Biochemist: This site on a Rieske domain-containing protein from Verrucomicrobiota mixes glycine-rich loops, nonpolar side chains and charged glutamates. How does a binder cover the greasy parts while satisfying the polar ones?

The target sequence is: MMTKKLEMKMAEIFLKVADINELQEGRGIQKVVNNREIGLFCEDGQVFAIDGECPHVGGPLGEGFVEEGKVYCPLHGWPFDLKTGKCLTNSRAKVECFSTKVKDGEVFISLSE

The starting 75-residue minibinder is: QRSPEEREIRFFIFQFEYLKENFDRMNETRLRYSFAFLMRLYERLKGTDDREFLRTAREFFDFVLENNAEHFLLQ

Here is the predicted structure of the unmutated complex.
């Protein structure tokens, strides 16, 4: 009973975070959503959302260089895979990835914890 | 897929634009990180004869002189 209620609540929470026209192909933006920094990216027509705070020294990942499915933190260039959140040069570093939806030109993410 | 060198040149250009856009609002620690990162990219590329890299590198060093930022390069 409790497990089903929790699952329903967590699965249903999508928050609008941007209009799609705020995203530029091959670039990211940094947003604050519920006091969390979120990196939003558009690459090959797909939208990705990750924890926007680099685990190294807190650099803003949404402001980083994007290429070939990766974002590079602008402070030290740590590369993170946009699909998995894994750092490609430090196997112990990872950022959380969030589900995204695009509906009627609006971008939503799920912060289901 | 771009060659590794082409990607590094685009990265250097991007990082210099990032520095210029954020220079006035970065604290000293972030400025150190940004200049050190640009120098690392430059050192990997300085043997290339790509025109856009060479132009951007000249602009970067001009930017350093124009802003009295030489001390960030001496670490």
């Amino acid at each position: 009973m409790m497990t089903k209620k929790l699952e329903m609540k967590m699965a249903e929470i999508f928050l609008k975070v941007a209009d799609i026209n705020e995203l530029q192909e091959g670039r990211g933006i940094q947003k604050v959503v519920n006091n969390r920094e979120i990196g939003l990216f558009c690459e090959d027509g797909q939208v990705f959302a990750i924890d926007g705070e680099c685990p190294h020294v807190g650099g803003p990942l949404g402001e980083g260089f994007v290429e070939e499915g990766k974002v590079y933190c602008p402070l030290h260039g740590w590369p993170f895979d946009l699909k998995t959140g894994k750092c490609l040069t430090n196997s112990r570093a990872k950022v959380e990835c969030f589900s995204t939806k695009v509906k009627d030109g609006e971008v939503f993410i799920s912060l289901s914890e | 897929q771009r060659s590794p060198e082409e990607r590094e040149i685009r990265f250097f250009i991007f990082q210099f634009e990032y520095l210029k856009e954020n220079f006035d609002r970065m604290n000293e620690t972030r400025l150190r990180y940004s200049f050190a990162f640009l120098m690392r990219l430059y050192e990997r590329l300085k043997g290339t004869d790509d025109r856009e890299f060479l132009r951007t590198a000249r602009e970067f060093f001009d930017f350093v002189l124009e802003n009295n930022a030489e001390h960030f390069l001496l670490q």

Structural biologist: It begins with two helices laid against the site. Every structure and binding effect here is computed rather than measured.

Biochemist: Is F14H likely to make the binder stickier than the starting design?

Structural biologist: No, it is predicted to be less sticky. On the binder's first helix, Phe14 rests against the target's Gly64 and Phe65. Histidine reaches both too, but its smaller, more polar ring probably suits that surface less well. Phe14 stays.

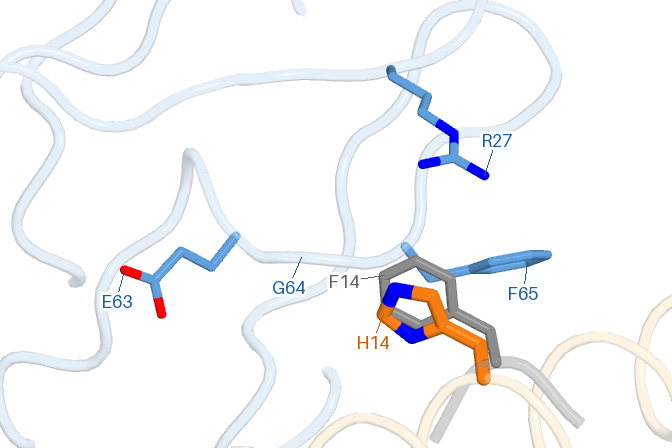
F14H beside target Glu63, Gly64 and Phe65, with the old side chain gray, the new one orange and target residues blue. Each close-up shows one of several predicted models, with close polar atoms joined by dashes; a bond that most other predictions lack is treated as absent in the text.

Biochemist: Is the Y18W mutant better, worse or a tie?

Structural biologist: Better, by prediction, and it becomes the best design so far. Tyr18, on the first helix, touches target Glu63 and Pro74 and hydrogen-bonds to the glutamate. Tryptophan keeps that bond while covering target Pro60, Pro74 and Leu75. The broader nonpolar contact plausibly outweighs a lost salt bridge between binder Arg2 and target Glu67.

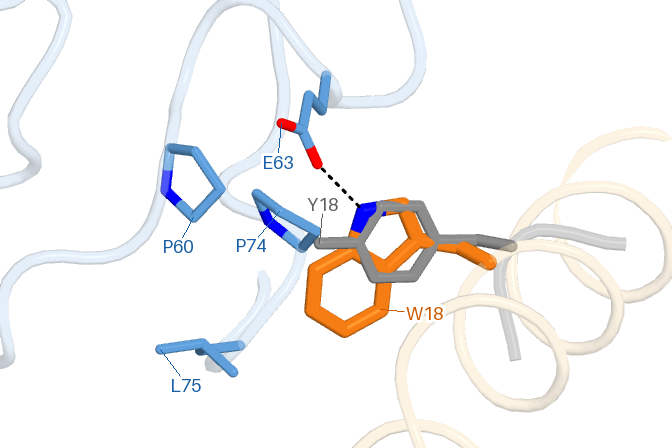
Y18W with target Pro60, Glu63, Pro74 and Leu75.

Biochemist: Y33L: keep or toss?

Structural biologist: Either, as predicted binding is about the same, so Tyr33 stays. From the second helix it meets target His56, Val57 and His76, whereas leucine reaches only Val57. The histidine contacts apparently add little.

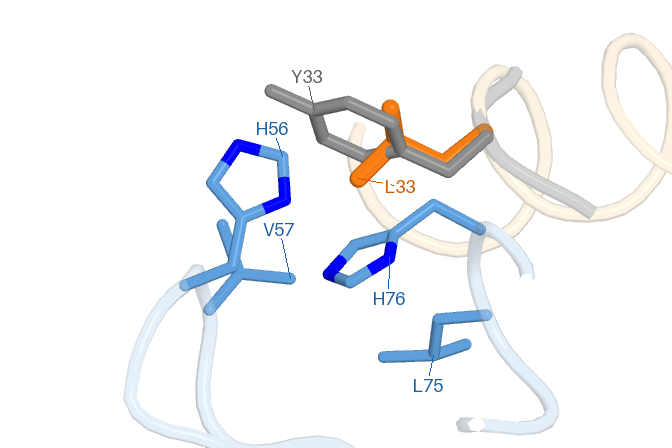
Y33L with target His56, Val57, Leu75 and His76.

Biochemist: Would R7L with F11Y hurt the binder's grip?

Structural biologist: Yes, the pair is predicted to weaken it and is dropped. On the first helix, Leu7 keeps arginine's contact with target Glu67 and adds Phe65, while Tyr11 meets target Phe65 and Tyr72 just as phenylalanine does. These contacts don't explain the loss, and neither edit can be blamed alone.

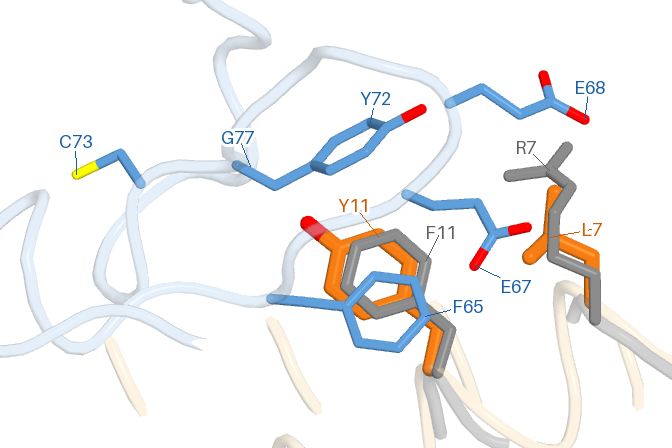
R7L and F11Y with target Phe65, Glu67 and Tyr72.

Biochemist: Does R7V favour or disfavour binding?

Structural biologist: It favours binding in the model and is carried forward. Valine still touches target Glu67 and gains Phe65, whose ring may suit a compact nonpolar neighbour. Leucine makes those contacts too, so the previous mutant's setback could reflect either side-chain shape or the accompanying F11Y.

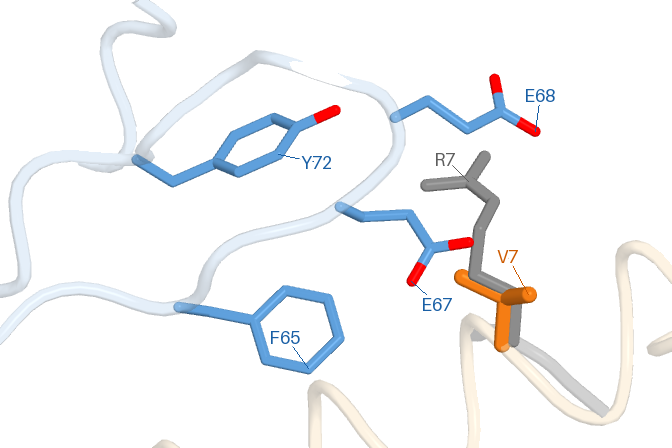
R7V with target Phe65, Glu67 and Tyr72.

Biochemist: Is R30Y likely to make it stickier?

Structural biologist: No, predicted binding is essentially unchanged, and Arg30 stays. At this second-helix position, both side chains lie against target Leu75 and hydrogen-bond to the backbone of target Val57, suggesting that the positive charge is dispensable.

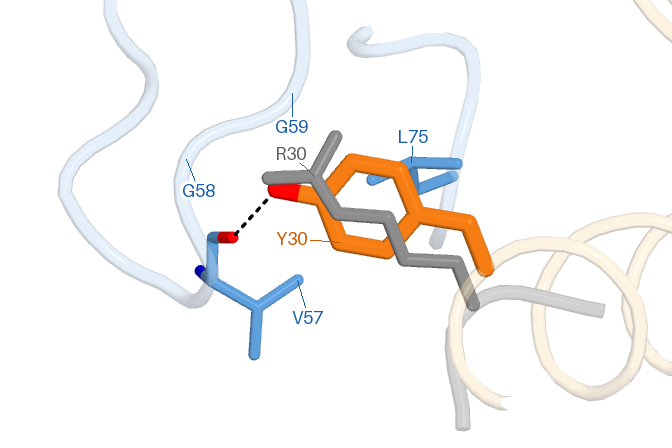
R30Y with target Val57, Gly58, Gly59 and Leu75.

Biochemist: How would you tag F11Q with S34A: better, worse or tie?

Structural biologist: Better in the prediction, so both join the best design so far. Gln11 retains phenylalanine's contacts with target Phe65 and Tyr72. On the second helix, Ser34 grazes target Pro74 and Leu75, and alanine grazes only Leu75. Binder Tyr33 also loses target His76. Nothing there clearly explains the gain, and the credit belongs to the pair.

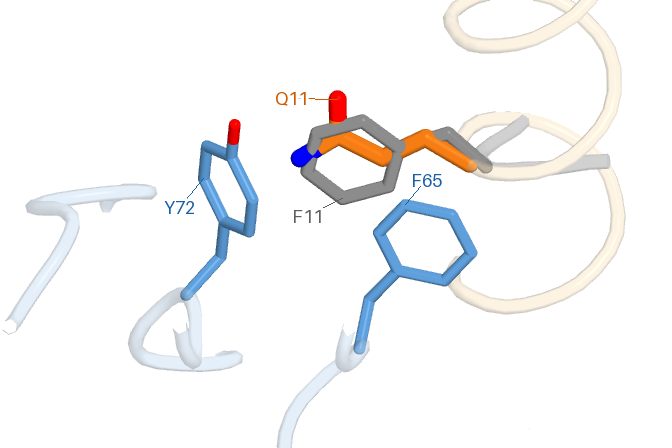
F11Q with target Phe65 and Tyr72.

Biochemist: Q11M plus W18Y: keep or toss, binding-wise?

Structural biologist: Either, since computed binding is about level; Gln11 and Trp18 remain. Met11 still meets target Phe65 and Tyr72. Tyr18 bonds to target Glu63 and touches Pro74, but gives up Pro60 and Leu75. Binder Val7 and Phe14 lose target Phe65 and Glu63 respectively, while binder Tyr33 regains His76. Methionine might offset the loss of tryptophan, but this mutant can't separate them.

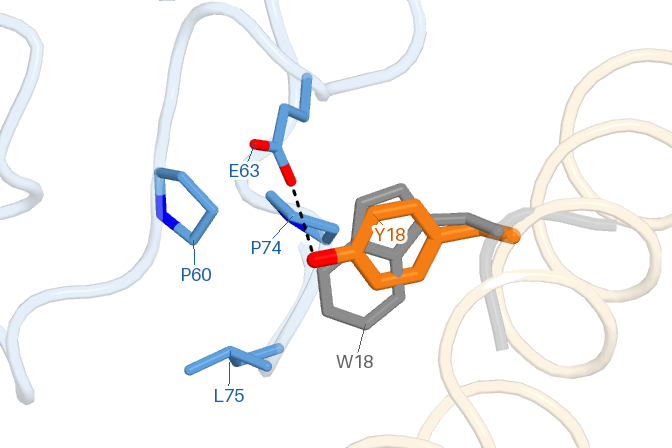
W18Y with target Pro60, Glu63, Pro74 and Leu75.

Biochemist: Would Q15R hurt the grip?

Structural biologist: Yes, predicted binding is far weaker, so Gln15 stays. Both residues, on the first helix, touch target Pro74 and hydrogen-bond to its backbone. With arginine, however, binder Phe37 loses target Pro74 and Leu75. The longer, charged side chain may disturb its neighbour's fit.

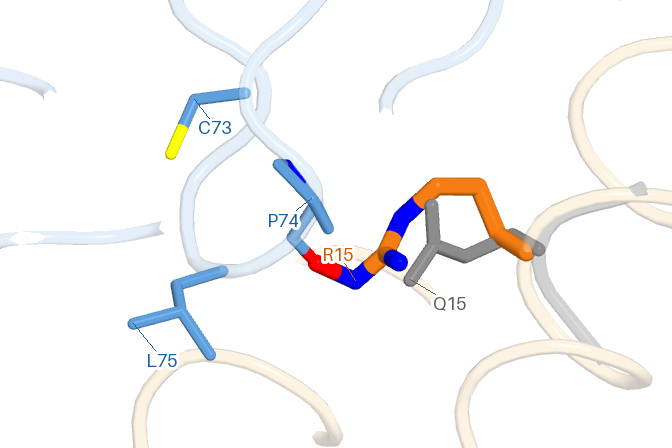
Q15R with target Cys73, Pro74 and Leu75.

Biochemist: Does R25K favour binding or disfavour it?

Structural biologist: Neither, according to the model, and it isn't adopted. This first-helix position makes no lasting target contact as arginine or lysine.

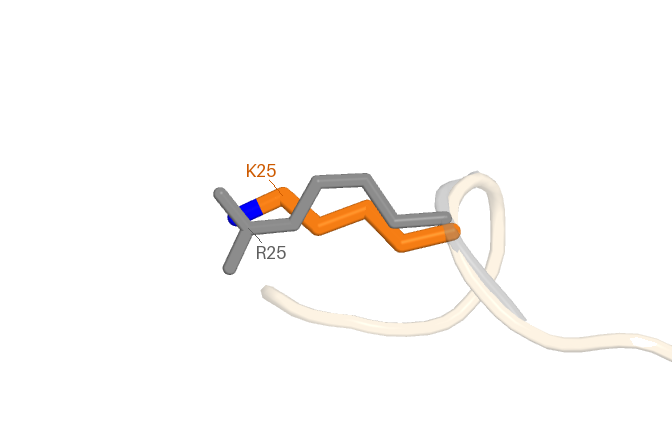
R25K, with no target residue close enough to draw.

Biochemist: Should we expect a stickier binder from F14S?

Structural biologist: No, expect a less sticky one. Binder Phe14 now spans target Glu63, Gly64 and Phe65, while serine reaches only Phe65, probably leaving that stretch poorly covered. Phenylalanine stays.

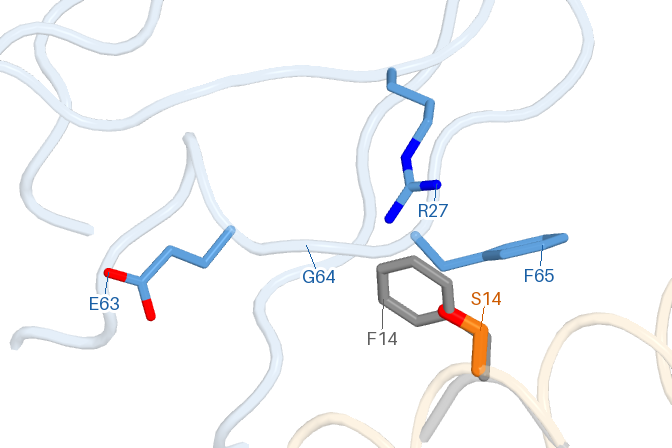
F14S with target Arg27, Glu63, Gly64 and Phe65.

Biochemist: And F14V: better, worse or tie?

Structural biologist: Predicted worse, and set aside. Valine likewise keeps only target Phe65, so being nonpolar seems insufficient. Together with histidine and serine, it suggests that this position needs both reach and a greasy face.

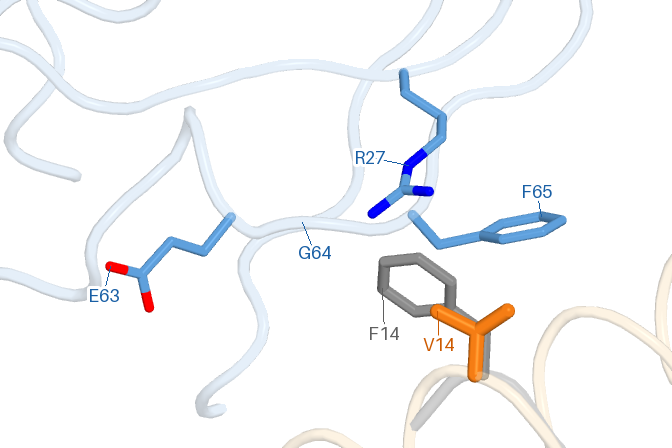
F14V with target Arg27, Glu63, Gly64 and Phe65.

Biochemist: Keep or toss E43R?

Structural biologist: Either; modelled binding hardly moves, so Glu43 remains. The edit reverses a charge on the second helix, but neither side chain engages the target consistently.

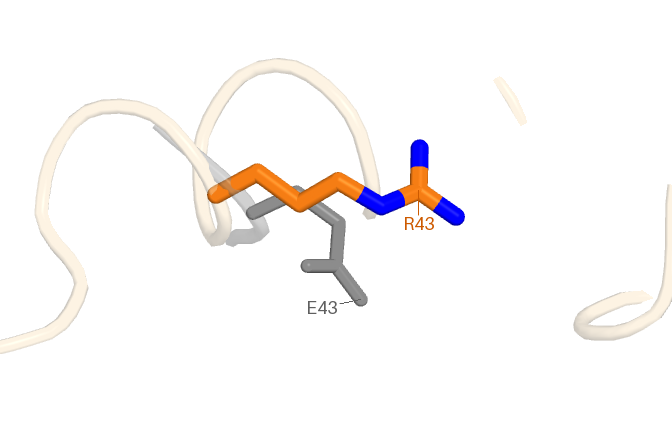
E43R, with no target residue near enough to show.

Biochemist: Would F14K with W18I loosen the binder's hold?

Structural biologist: Yes, the predicted loss is large, and both are discarded. The two binder rings cover target Pro60, Glu63, Gly64, Phe65, Pro74 and Leu75, and tryptophan donates a hydrogen bond that isoleucine cannot. Removing both plausibly undermines the interface, but the mutant can't be placed reliably, so its contacts are unknown.

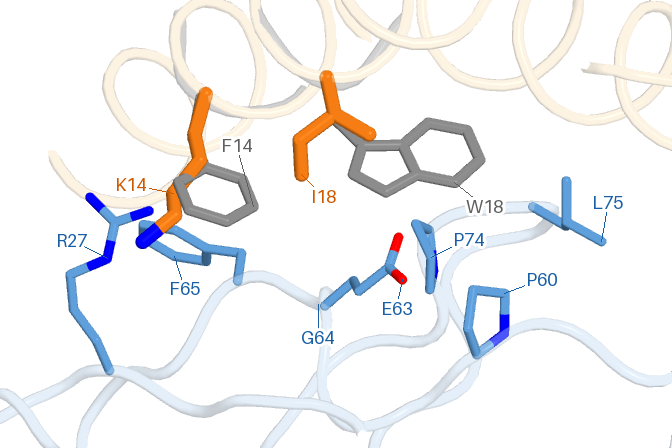
F14K and W18I laid onto the earlier design's pose, with target Pro60, Glu63, Phe65, Pro74 and Leu75.

Biochemist: Does W18L favour or disfavour binding?

Structural biologist: It strongly disfavours predicted binding, so Trp18 stays. Leucine merely brushes target Glu63 and Pro74, losing the hydrogen bond along with Pro60 and Leu75. Binder Val7 also loses target Phe65, and binder Gln15 no longer nestles against Pro74, though binder Tyr33 regains His76. A broad ring with a hydrogen-bond donor seems to matter here.

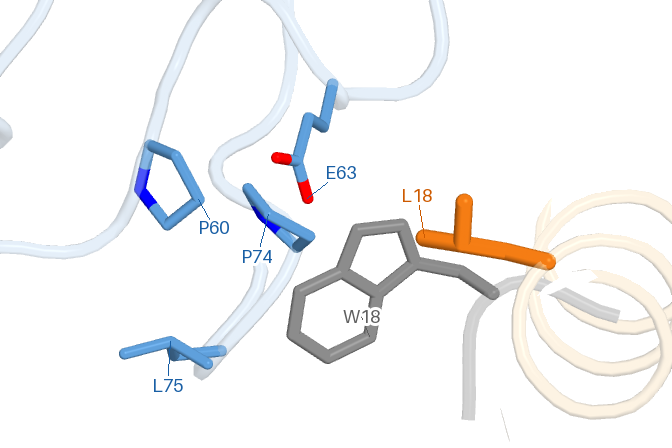
W18L with target Pro60, Glu63, Pro74 and Leu75.

Biochemist: Is R51K likely to add stickiness?

Structural biologist: No, little change is expected, and Arg51 stays. It sits on the binder's third helix, where neither residue has a steady partner on the target.

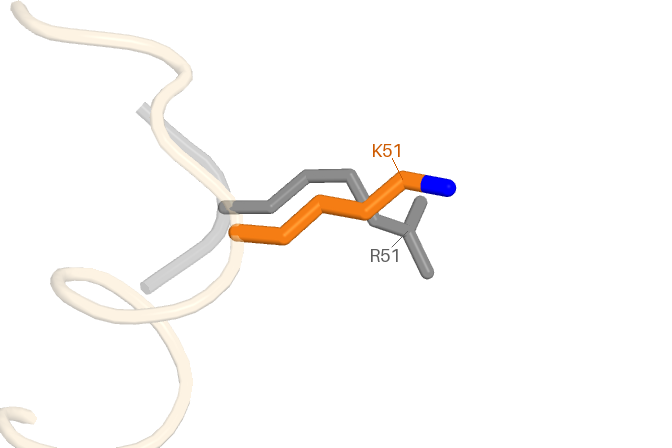
R51K, with no target residue within drawing range.

Biochemist: Better, worse or tie for F37W with R40E?

Structural biologist: A predicted tie, so neither is carried forward. On the second helix, Phe37 lies along target Pro74, Leu75, His76 and Gly77, and tryptophan keeps only the latter two. Binder Arg40 hydrogen-bonds to the backbone of target His76, whereas glutamate makes no stable contact. The contacts don't explain why these losses cost so little.

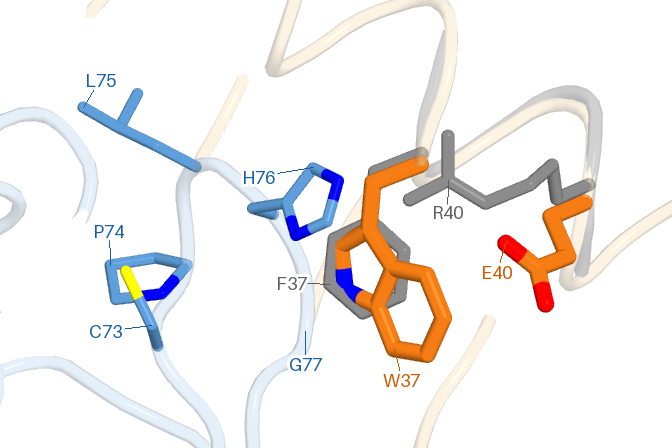
F37W and R40E with target Pro74, Leu75, His76 and Gly77.

Biochemist: Which design comes out best overall?

Structural biologist: The one carrying R7V, F11Q, Y18W and S34A. It is predicted to bind far better than the start, with a confidently modelled interface.

Its sequence is: QRSPEEVEIRQFIFQFEWLKENFDRMNETRLRYAFAFLMRLYERLKGTDDREFLRTAREFFDFVLENNAEHFLLQ

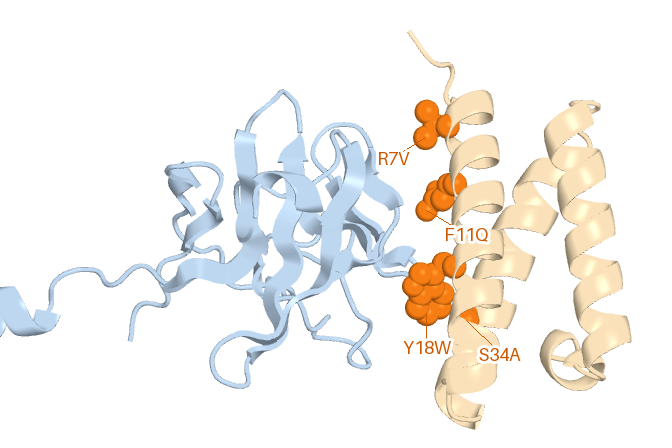
The whole final complex, target pale blue and binder pale orange, with side chains that differ from the start as orange spheres.

Biochemist: So what does this target want from a binder?

Structural biologist: The predictions favour a first helix with Phe14 spread over target Glu63 to Phe65, Gln15 bonded to the backbone of target Pro74, and Trp18 covering target Pro60, Pro74 and Leu75 while bonding to Glu63. They also favour compact Val7 beside target Phe65, and binder Gln11 and Ala34 as a pair. Binder Arg10 forms a salt bridge with target Glu67, though no mutant tests its worth.

The second helix meets the target's loops through binder Arg30, Tyr33, Phe37 and Arg40, and appears more tolerant of substitution. Edits away from the interface bring no predicted gain. The things to avoid are smaller or more polar residues at binder position 14, arginine at 15, the combination of Leu7 and Tyr11, and an aliphatic side chain in place of the ring at 18.